The target is ribonuclease VapC from Haloarculaceae.

Target sequence: MILDACFLIDLLEGDDAAVAKLDEISDDLLVVPTLVYTEVAVGIDPETAAGKRFEEIMDGIPLAPYDGEATRHAVDVQRDLQSRGERIGAVDAMIAGIALARGEPIVTRNAGEFARTPVRVSPY

Starting nanobody, numbered sequentially like the target: DVQLVESGGGLVQPGGSLRLSCAASGDTISGYRVGWYRQAPGKQRELVATILSGGSTYYADSVKGRFTISRDNAKNTVYLQMNSLRPEDTAVYYCNAQYYEGDELVGDYWGQGTLVTVSS

Co-folded model of the target and the binder:
């Protein structure tokens, strides 16, 4: 299962829906895209309690790279969407590319960001 | 409420073909994002192919050029045509249908699966 930035942020803030979702998916293989890790981590001071909590959460979760396979999928998705006037954000297309390369759903509170993509969404 | 029933699985030799069907009841499937997924023993369930409500199709790299997803709205059924089958295609195949009202996911349905075995 691919974890989106909003999910990681909501977990760090102790959001009830995010915590409940994590319990629900605790037996699944969880991964965080490298670009999602970057997005979240730049906003966190590693010397704070929040920074240490983020590192603890991430310690058990592998990173999923935006590699050549993910890139080809992201291009295919965005081309198809663009041909219909439904282009999405570049970062969302890259996350979709990672999810498609792995054949895995995206965990997000913003299902609509992926509604027009071939990606399955697992909302919280 | 939507119910999905997969059929068409079976035993086939390498290089053979099968056609899977996902028959829907309880709603018209034409407005749904429909995907075929497979799960081999000891592996996670993975996406095989998707057909969007607008008719656009998508394929996993492992099946591209061999598998074709299609929709027959008159029969309320989605198909997966599987050609040039390989032993690594052996799995239980599941149909999933997701429905959006605007940006909100309001339906997410799974079938019970159909077994495909590719063996000599």
């Amino acid at each position: 299962m691919i974890l989106d930035a909003c999910f990681l942020i909501d977990l760090l803030e102790g959001d009830d829906a995010a915590v409940a979702k994590l319990d629900e998916i605790s037996d699944d293989l969880l991964v965080v895209p490298t670009l999602v890790y970057t997005e979240v981590a730049v906003g966190i001071d590693p010397e704070t309690a929040a920074g240490k909590r983020f590192e603890e959460i991430m310690d058990g979760i592998p990173l999923a790279p935006y590699d050549g396979e993910a890139t080809r999928h992201a291009v295919d998705v965005q081309r198809d969407l663009q041909s219909r006037g439904e282009r999405i954000g570049a970062v969302d297309a890259m996350i979709a590319g990672i999810a498609l390369a792995r054949g895995e759903p995206i965990v997000t509170r913003n299902a609509g960001e992926f509604a027009r993509t071939p990606v399955r969404v697992s909302p919280y | 409420d939507v119910q999905l029933v997969e059929s068409g699985g079976g035993l086939v030799q390498p290089g053979g073909s099968l056609r899977l069907s996902c028959a829907a009841s309880g709603d018209t499937i034409s407005g749904y994002r429909v995907g075929w997924y497979r799960q081999a023993p000891g592996k996670q369930r993975e996406l095989v192919a998707t057909i969007l409500s607008g008719g656009s199709t998508y394929y996993a790299d492992s099946v591209k050029g061999r598998f074709t997803i299609s929709r027959d709205n008159a029969k309320n059924t989605v198909y997966l045509q599987m050609n040039s089958l390989r032993p690594e295609d052996t799995a239980v195949y599941y149909c999933n249908a997701q429905y959006y009202e605007g940006d909100e996911l309001v339906g997410d349905y799974w079938g019970q699966g159909t077994l495909v075995t590719v063996s000599s």

Every structure described here, and every gain, loss or lack of change, is a computed estimate rather than a measurement.

## Design 1: position 100

Swapping the binder's Tyr100 to Phe, in CDR3, increases predicted affinity. Tyrosine lies against the target's Ala111 and Ala115, and phenylalanine keeps both while adding Val121. These side chains are nonpolar, so a ring without a hydroxyl probably suits them better. The gain comes despite the loss of a salt bridge from binder Asp103 to target Arg116, and this design becomes the running best.

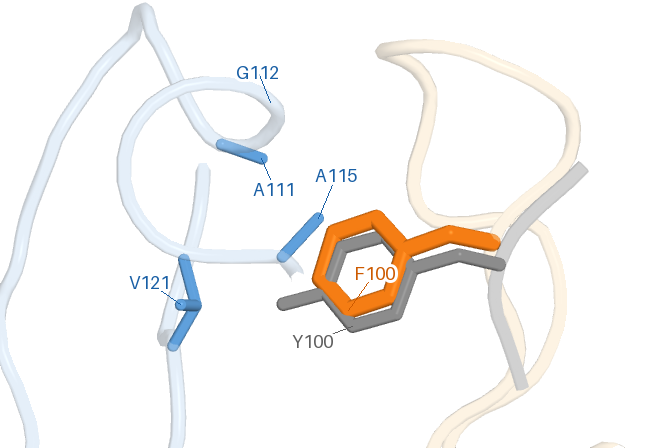
Tyr100 to Phe near target Ala111, Ala115 and Val121, with the old side chain in gray, the new one in orange and target residues in blue. Dashes in these pictures mark polar contacts in a single prediction; only those that persist from model to model count as bonds in the text.

## Design 2: position 58

With Tyr58 to Leu in CDR2, the nanobody is much less likely to bind, by the model. The tyrosine rests against target His73, Leu100 and Pro118, and hydrogen-bonds to His73 and the Leu100 backbone. Leucine retains only Pro118, presumably because it lacks the reach and the hydroxyl. Binder Leu47 and Thr50 also lose hydrogen bonds to the target backbone. Tyr58 stays.

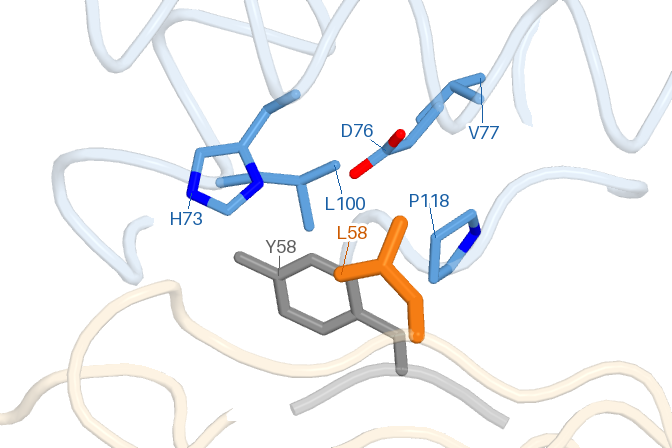
Tyr58 to Leu, with target His73, Leu100 and Pro118.

## Design 3: position 103

Asp103 to Leu, in CDR3, is predicted to be very harmful. Both residues touch target Gly112 and form a backbone-to-backbone hydrogen bond with it, so the contacts do not explain the drop. An acidic group may be preferable near target Arg116, although the running best has no salt bridge there. Aspartate is retained.

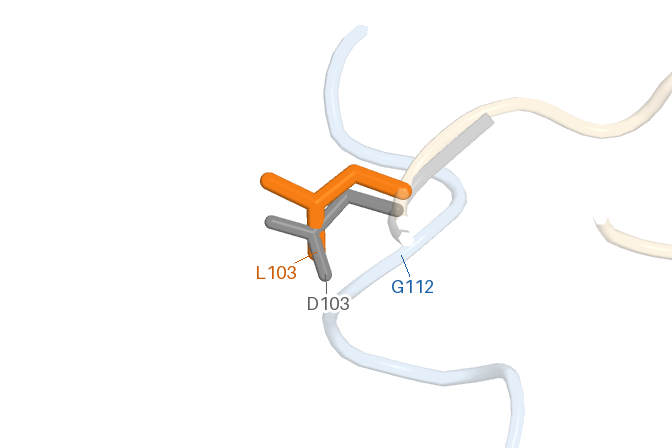
Asp103 to Leu beside target Gly112.

## Design 4: positions 33 and 105

Predicted affinity decreases sharply when Arg33 to Tyr in CDR1 is combined with Leu105 to Val in CDR3. Arg33 hydrogen-bonds to the target backbone at Phe114, Ala115, Thr117 and Val119 and touches Pro118, whereas tyrosine engages only Ala115. Val105 keeps leucine's contact with target Pro123 and adds Val121. Elsewhere, binder Thr50 loses its hydrogen bond to Pro118. The loss cannot be assigned to either swap, and neither is kept.

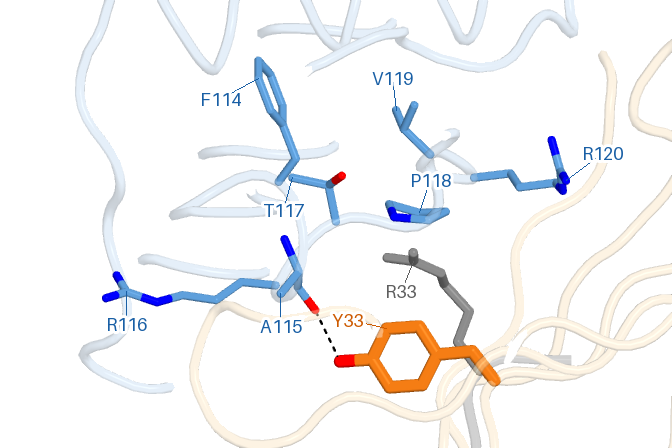
Arg33 to Tyr against the target stretch from Phe114 to Arg120.

## Design 5: position 33

Arg33 to Asn is predicted to be harmless. The short, neutral amide holds only the hydrogen bond to the target's Ala115 backbone and gives up arginine's other contacts. That so little changes suggests that arginine's network brings little net benefit, perhaps because burying its charged group has a cost. The running best keeps Arg33.

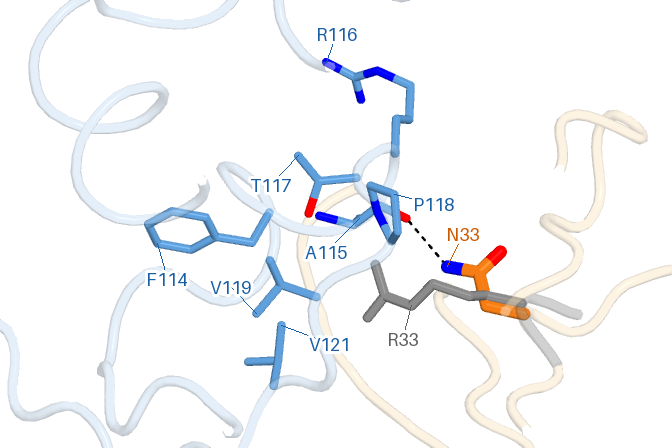
Arg33 to Asn, with target Phe114, Ala115, Thr117 and Val119.

## Design 6: positions 56 and 96

Together, Ser56 to Asp in CDR2 and Asn96 to Gln in CDR3 make the design far less likely to bind, by the model. Ser56 hydrogen-bonds to target Asp80. Aspartate instead puts a negative charge beside that acid, though it gains a salt bridge to target Arg84. Gln96 touches target Arg120 as asparagine does, but binder Asp108 loses its salt bridge to that arginine. Either the repulsion or the lost bridge could matter, and both swaps are dropped.

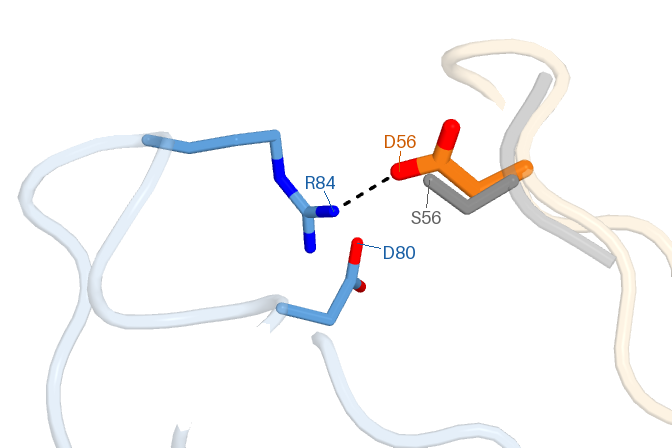
Ser56 to Asp near target Asp80 and Arg84.

## Design 7: position 33

Predicted affinity is essentially unchanged by Arg33 to Thr. Threonine only grazes target Ala115 and makes none of arginine's hydrogen bonds. As with asparagine, the interface appears to tolerate a small polar residue here. The running best stays as it is.

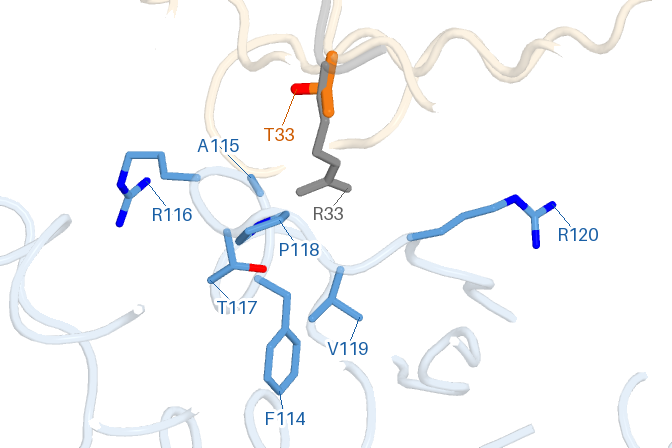
Arg33 to Thr facing the target segment around Ala115 and Pro118.

## Design 8: positions 54 and 96

The pairing of Gly54 to Ser in CDR2 with Asn96 to Gly is predicted to be helpful. Gly54 has no consistent target contact, while serine meets target Arg84, and neighboring binder Ser56 gains a hydrogen bond to the same arginine. Gly96 largely gives up asparagine's contact with target Arg120. The benefit could come from the new contacts with Arg84, from extra room around Arg120, or from both. Both swaps enter the running best.

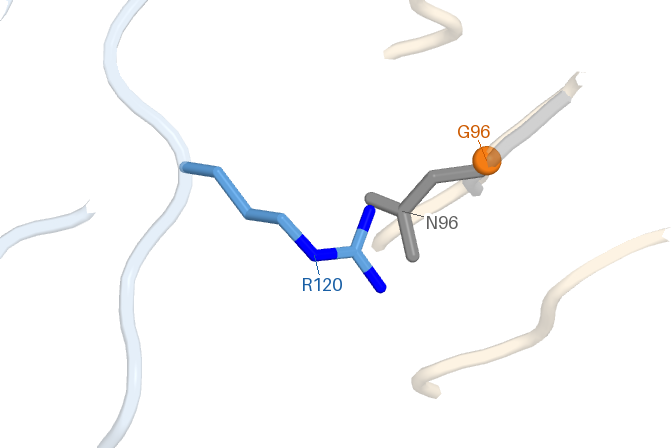
Asn96 to Gly beside target Arg120.

## Design 9: position 58

Tyr58 to Lys causes a large decrease in predicted affinity. In the running best the ring lies against target Pro118, but the lysine variant cannot be placed reliably on the target, so its contacts are unknown. A flexible, charged chain is plausibly a poor substitute for a flat ring against proline. The swap is discarded.

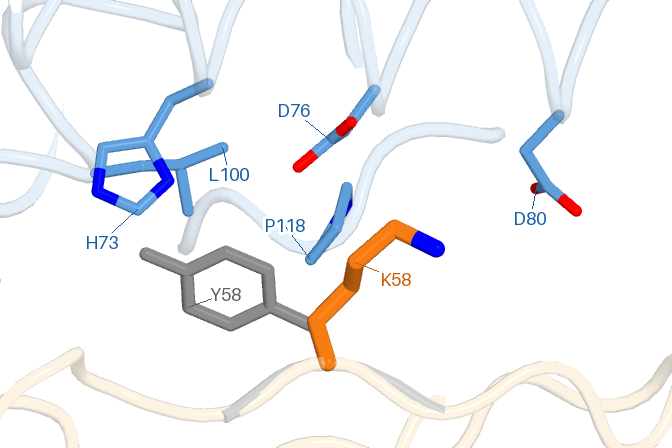
Tyr58 to Lys, laid onto the earlier design's pose, with target His73, Leu100 and Pro118.

## Design 10: position 96

Gly96 to Met leaves the nanobody less likely to bind, by the model. Methionine makes real contact with target Arg120, which glycine only brushes, but binder Arg33 loses its contact with target Pro118. A long side chain may crowd this area, where binder Tyr37, Gln98, Asp108 and Trp110 already gather around Arg120. Glycine remains.

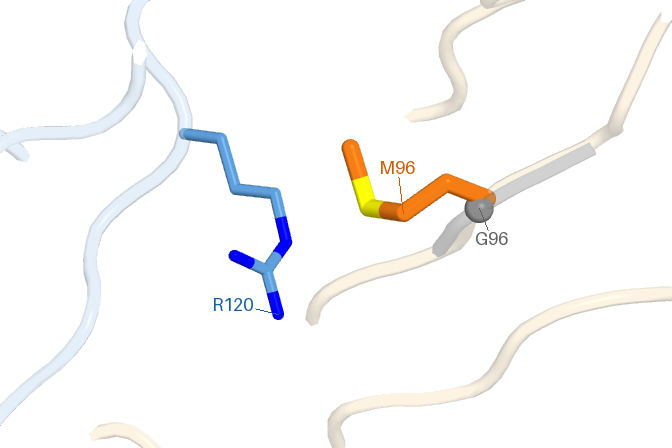
Gly96 to Met next to target Arg120.

## Design 11: position 52

The CDR2 swap Leu52 to Arg is predicted to be strongly harmful. Leucine sits against target Thr117 and Pro118. Arginine trades those contacts for a hydrogen bond to the Arg116 backbone and brings its positive charge close to target Arg84, with which binder Ser54 loses touch. Repulsion and lost nonpolar contact probably outweigh the new bond, and Leu52 is kept.

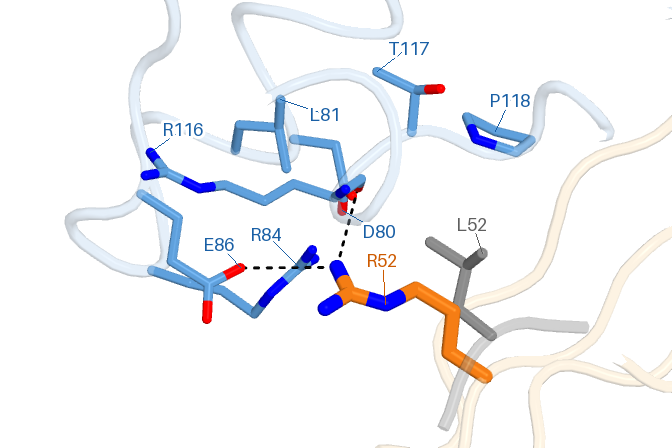
Leu52 to Arg among target Arg84, Arg116, Thr117 and Pro118.

## Design 12: position 100

Predicted affinity decreases steeply with Phe100 to Lys. Of the ring's partners on the target, Ala111, Ala115 and Val121, lysine retains only Ala115. Binder Arg33 and Leu52 also lose contact with target Pro118 and Thr117, respectively. A narrow, charged side chain seems ill suited to covering this nonpolar patch, and the swap is not adopted.

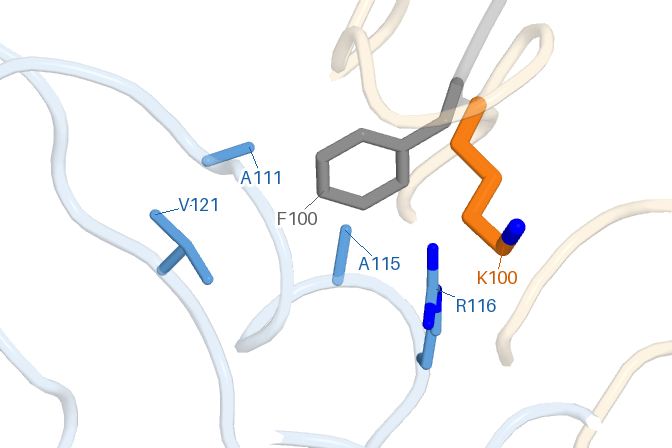
Phe100 to Lys, with target Ala111, Ala115 and Val121.

## Design 13: positions 52 and 100

A design carrying both Leu52 to Phe and Phe100 to His is much less likely to bind, by the model. Phe52 keeps target Thr117 and Pro118 and adds Arg116, while the smaller, more polar His100 loses Ala111 and Val121. In the framework, binder Gln44 parts from target Leu29, and Leu47 loses its backbone hydrogen bond to target Gly103. Histidine's contacts resemble those of lysine at position 100, but the bulk of Phe52 may also contribute. Neither swap is carried forward.

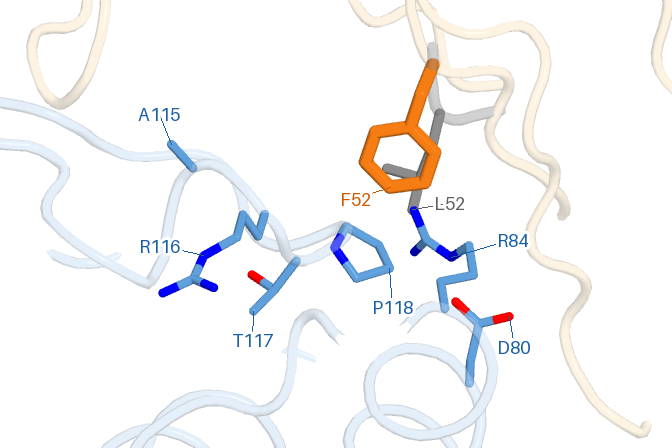
Leu52 to Phe near target Arg116, Thr117 and Pro118.

## Design 14: position 102

Gly102 to Gln, in CDR3, is predicted to be neutral. Glycine skims target Ala115 and Arg116, and glutamine makes no lasting contact, suggesting that this position is peripheral. The salt bridge from binder Asp103 to target Arg116 returns without an evident benefit. The running best is unchanged.

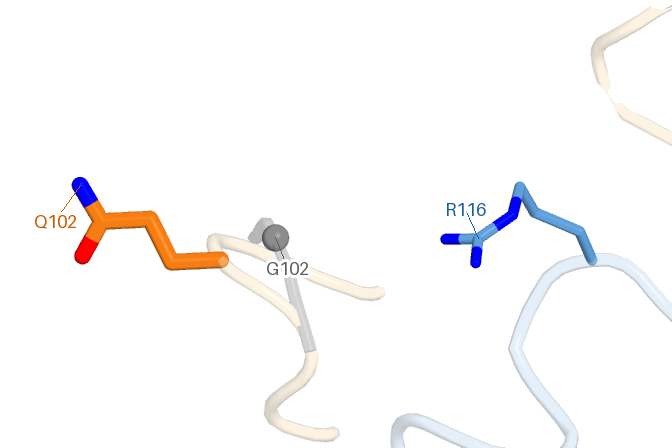
Gly102 to Gln near target Arg116.

## Design 15: position 58

Tyr58 to Gln decreases predicted affinity. Both side chains touch target Pro118, so the contacts alone do not account for the difference. With leucine and lysine also predicted to be harmful, the likely preference is for tyrosine's broad aromatic face, its hydroxyl, or both. Tyrosine is retained.

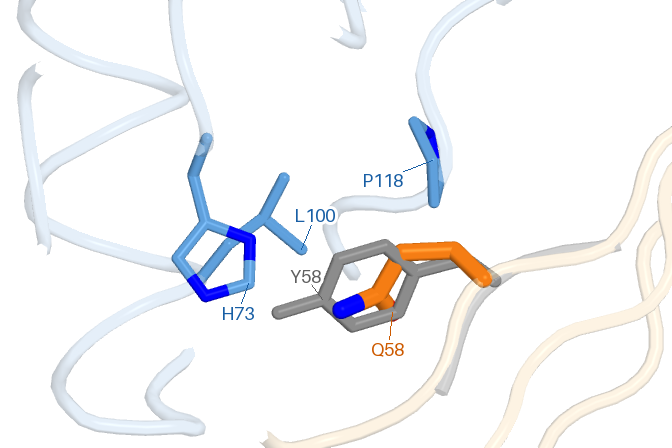
Tyr58 to Gln, with target His73, Leu100 and Pro118.

## Design 16: position 33

With Arg33 to Lys, the nanobody is more likely to bind, by the model. Lysine reproduces arginine's hydrogen bonds to the target backbone at Phe114, Ala115, Thr117 and Val119, along with the Pro118 contact, so the improvement is not a matter of new partners. Its compact ammonium group may fit among the backbone carbonyls more easily than a wide guanidinium. That would be consistent with asparagine and threonine, which forgo most or all of the network, merely matching arginine. Lys33 joins the running best.

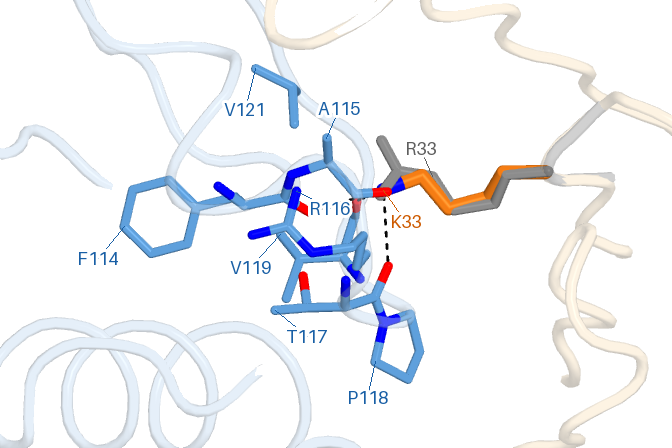
Arg33 to Lys, with target Phe114, Ala115, Thr117, Pro118 and Val119.

## Design 17: position 100

Phe100 to Met is predicted to be harmful. Methionine stays against target Ala111 and Ala115 but loses Val121, which tyrosine, lysine and histidine also miss. Being nonpolar is apparently not enough, and phenylalanine's rigid ring probably covers the patch more fully. Phe100 stays.

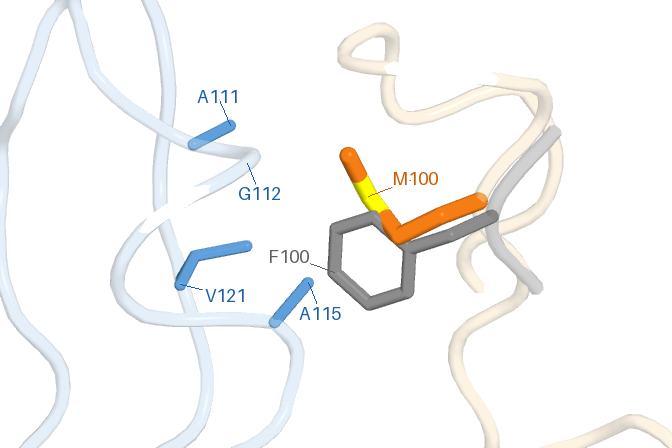
Phe100 to Met beside target Ala111, Ala115 and Val121.

## Design 18: position 109

Swapping Tyr109 to Phe in CDR3 leaves predicted affinity about the same. Either ring has only marginal contact with target Arg120, so the hydroxyl seems to matter little to the interface. The running best keeps tyrosine.

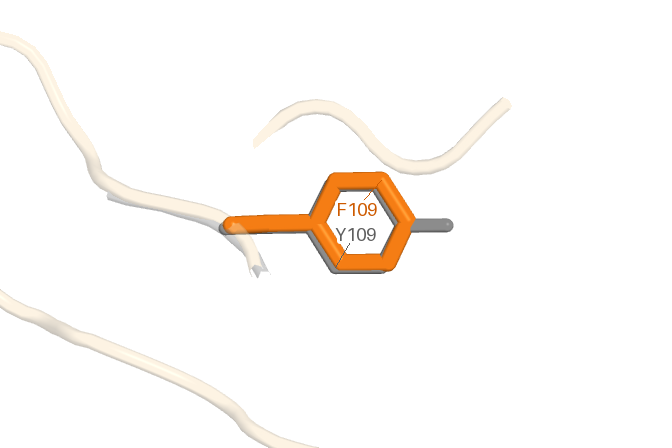
Tyr109 to Phe, with no target residue close enough to be drawn.

## The final design and the target's preferences

The best design overall is design 16, which carries Arg33 to Lys, Gly54 to Ser, Asn96 to Gly and Tyr100 to Phe. By the model, it is far more likely to bind than the starting nanobody, and its interface is predicted with confidence.

Final sequence: DVQLVESGGGLVQPGGSLRLSCAASGDTISGYKVGWYRQAPGKQRELVATILSSGSTYYADSVKGRFTISRDNAKNTVYLQMNSLRPEDTAVYYCGAQYFEGDELVGDYWGQGTLVTVSS

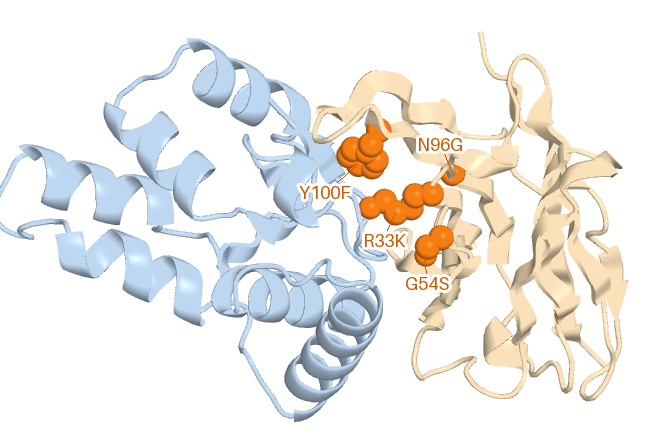
The whole final complex, with the target in pale blue, the binder in pale orange and the side chains that differ from the start as orange spheres.

The predictions favor a binder built around the target stretch from Ala111 to Pro123. At binder position 100 they favor phenylalanine, covering target Ala111, Ala115 and Val121. At position 33 they favor lysine, bonded to the target backbone between Phe114 and Val119, although small polar residues do as well as arginine. Position 58 calls for tyrosine against target His73, Leu100 and Pro118, position 52 for leucine by target Thr117, and position 103 for aspartate over leucine beside target Gly112.

Small, neutral serines at binder positions 54 and 56 appear to suit the target's Asp80 and Arg84, and glycine at 96 leaves room by target Arg120, though the gains at 54 and 96 are seen only together. Binder Tyr37, Gln98, Asp108 and Trp110 surround that arginine, while Leu47 and Thr50 hydrogen-bond to the target backbone. These contacts persist in the final design but are not tested by swaps.

The predictions argue against replacing the ring at 58 with leucine, lysine or glutamine, using a charged or flexible residue at 100, adding a long side chain at 96, or placing a positive charge at 52 near target Arg84. With less certainty, they also disfavor an acid at 56 beside target Asp80.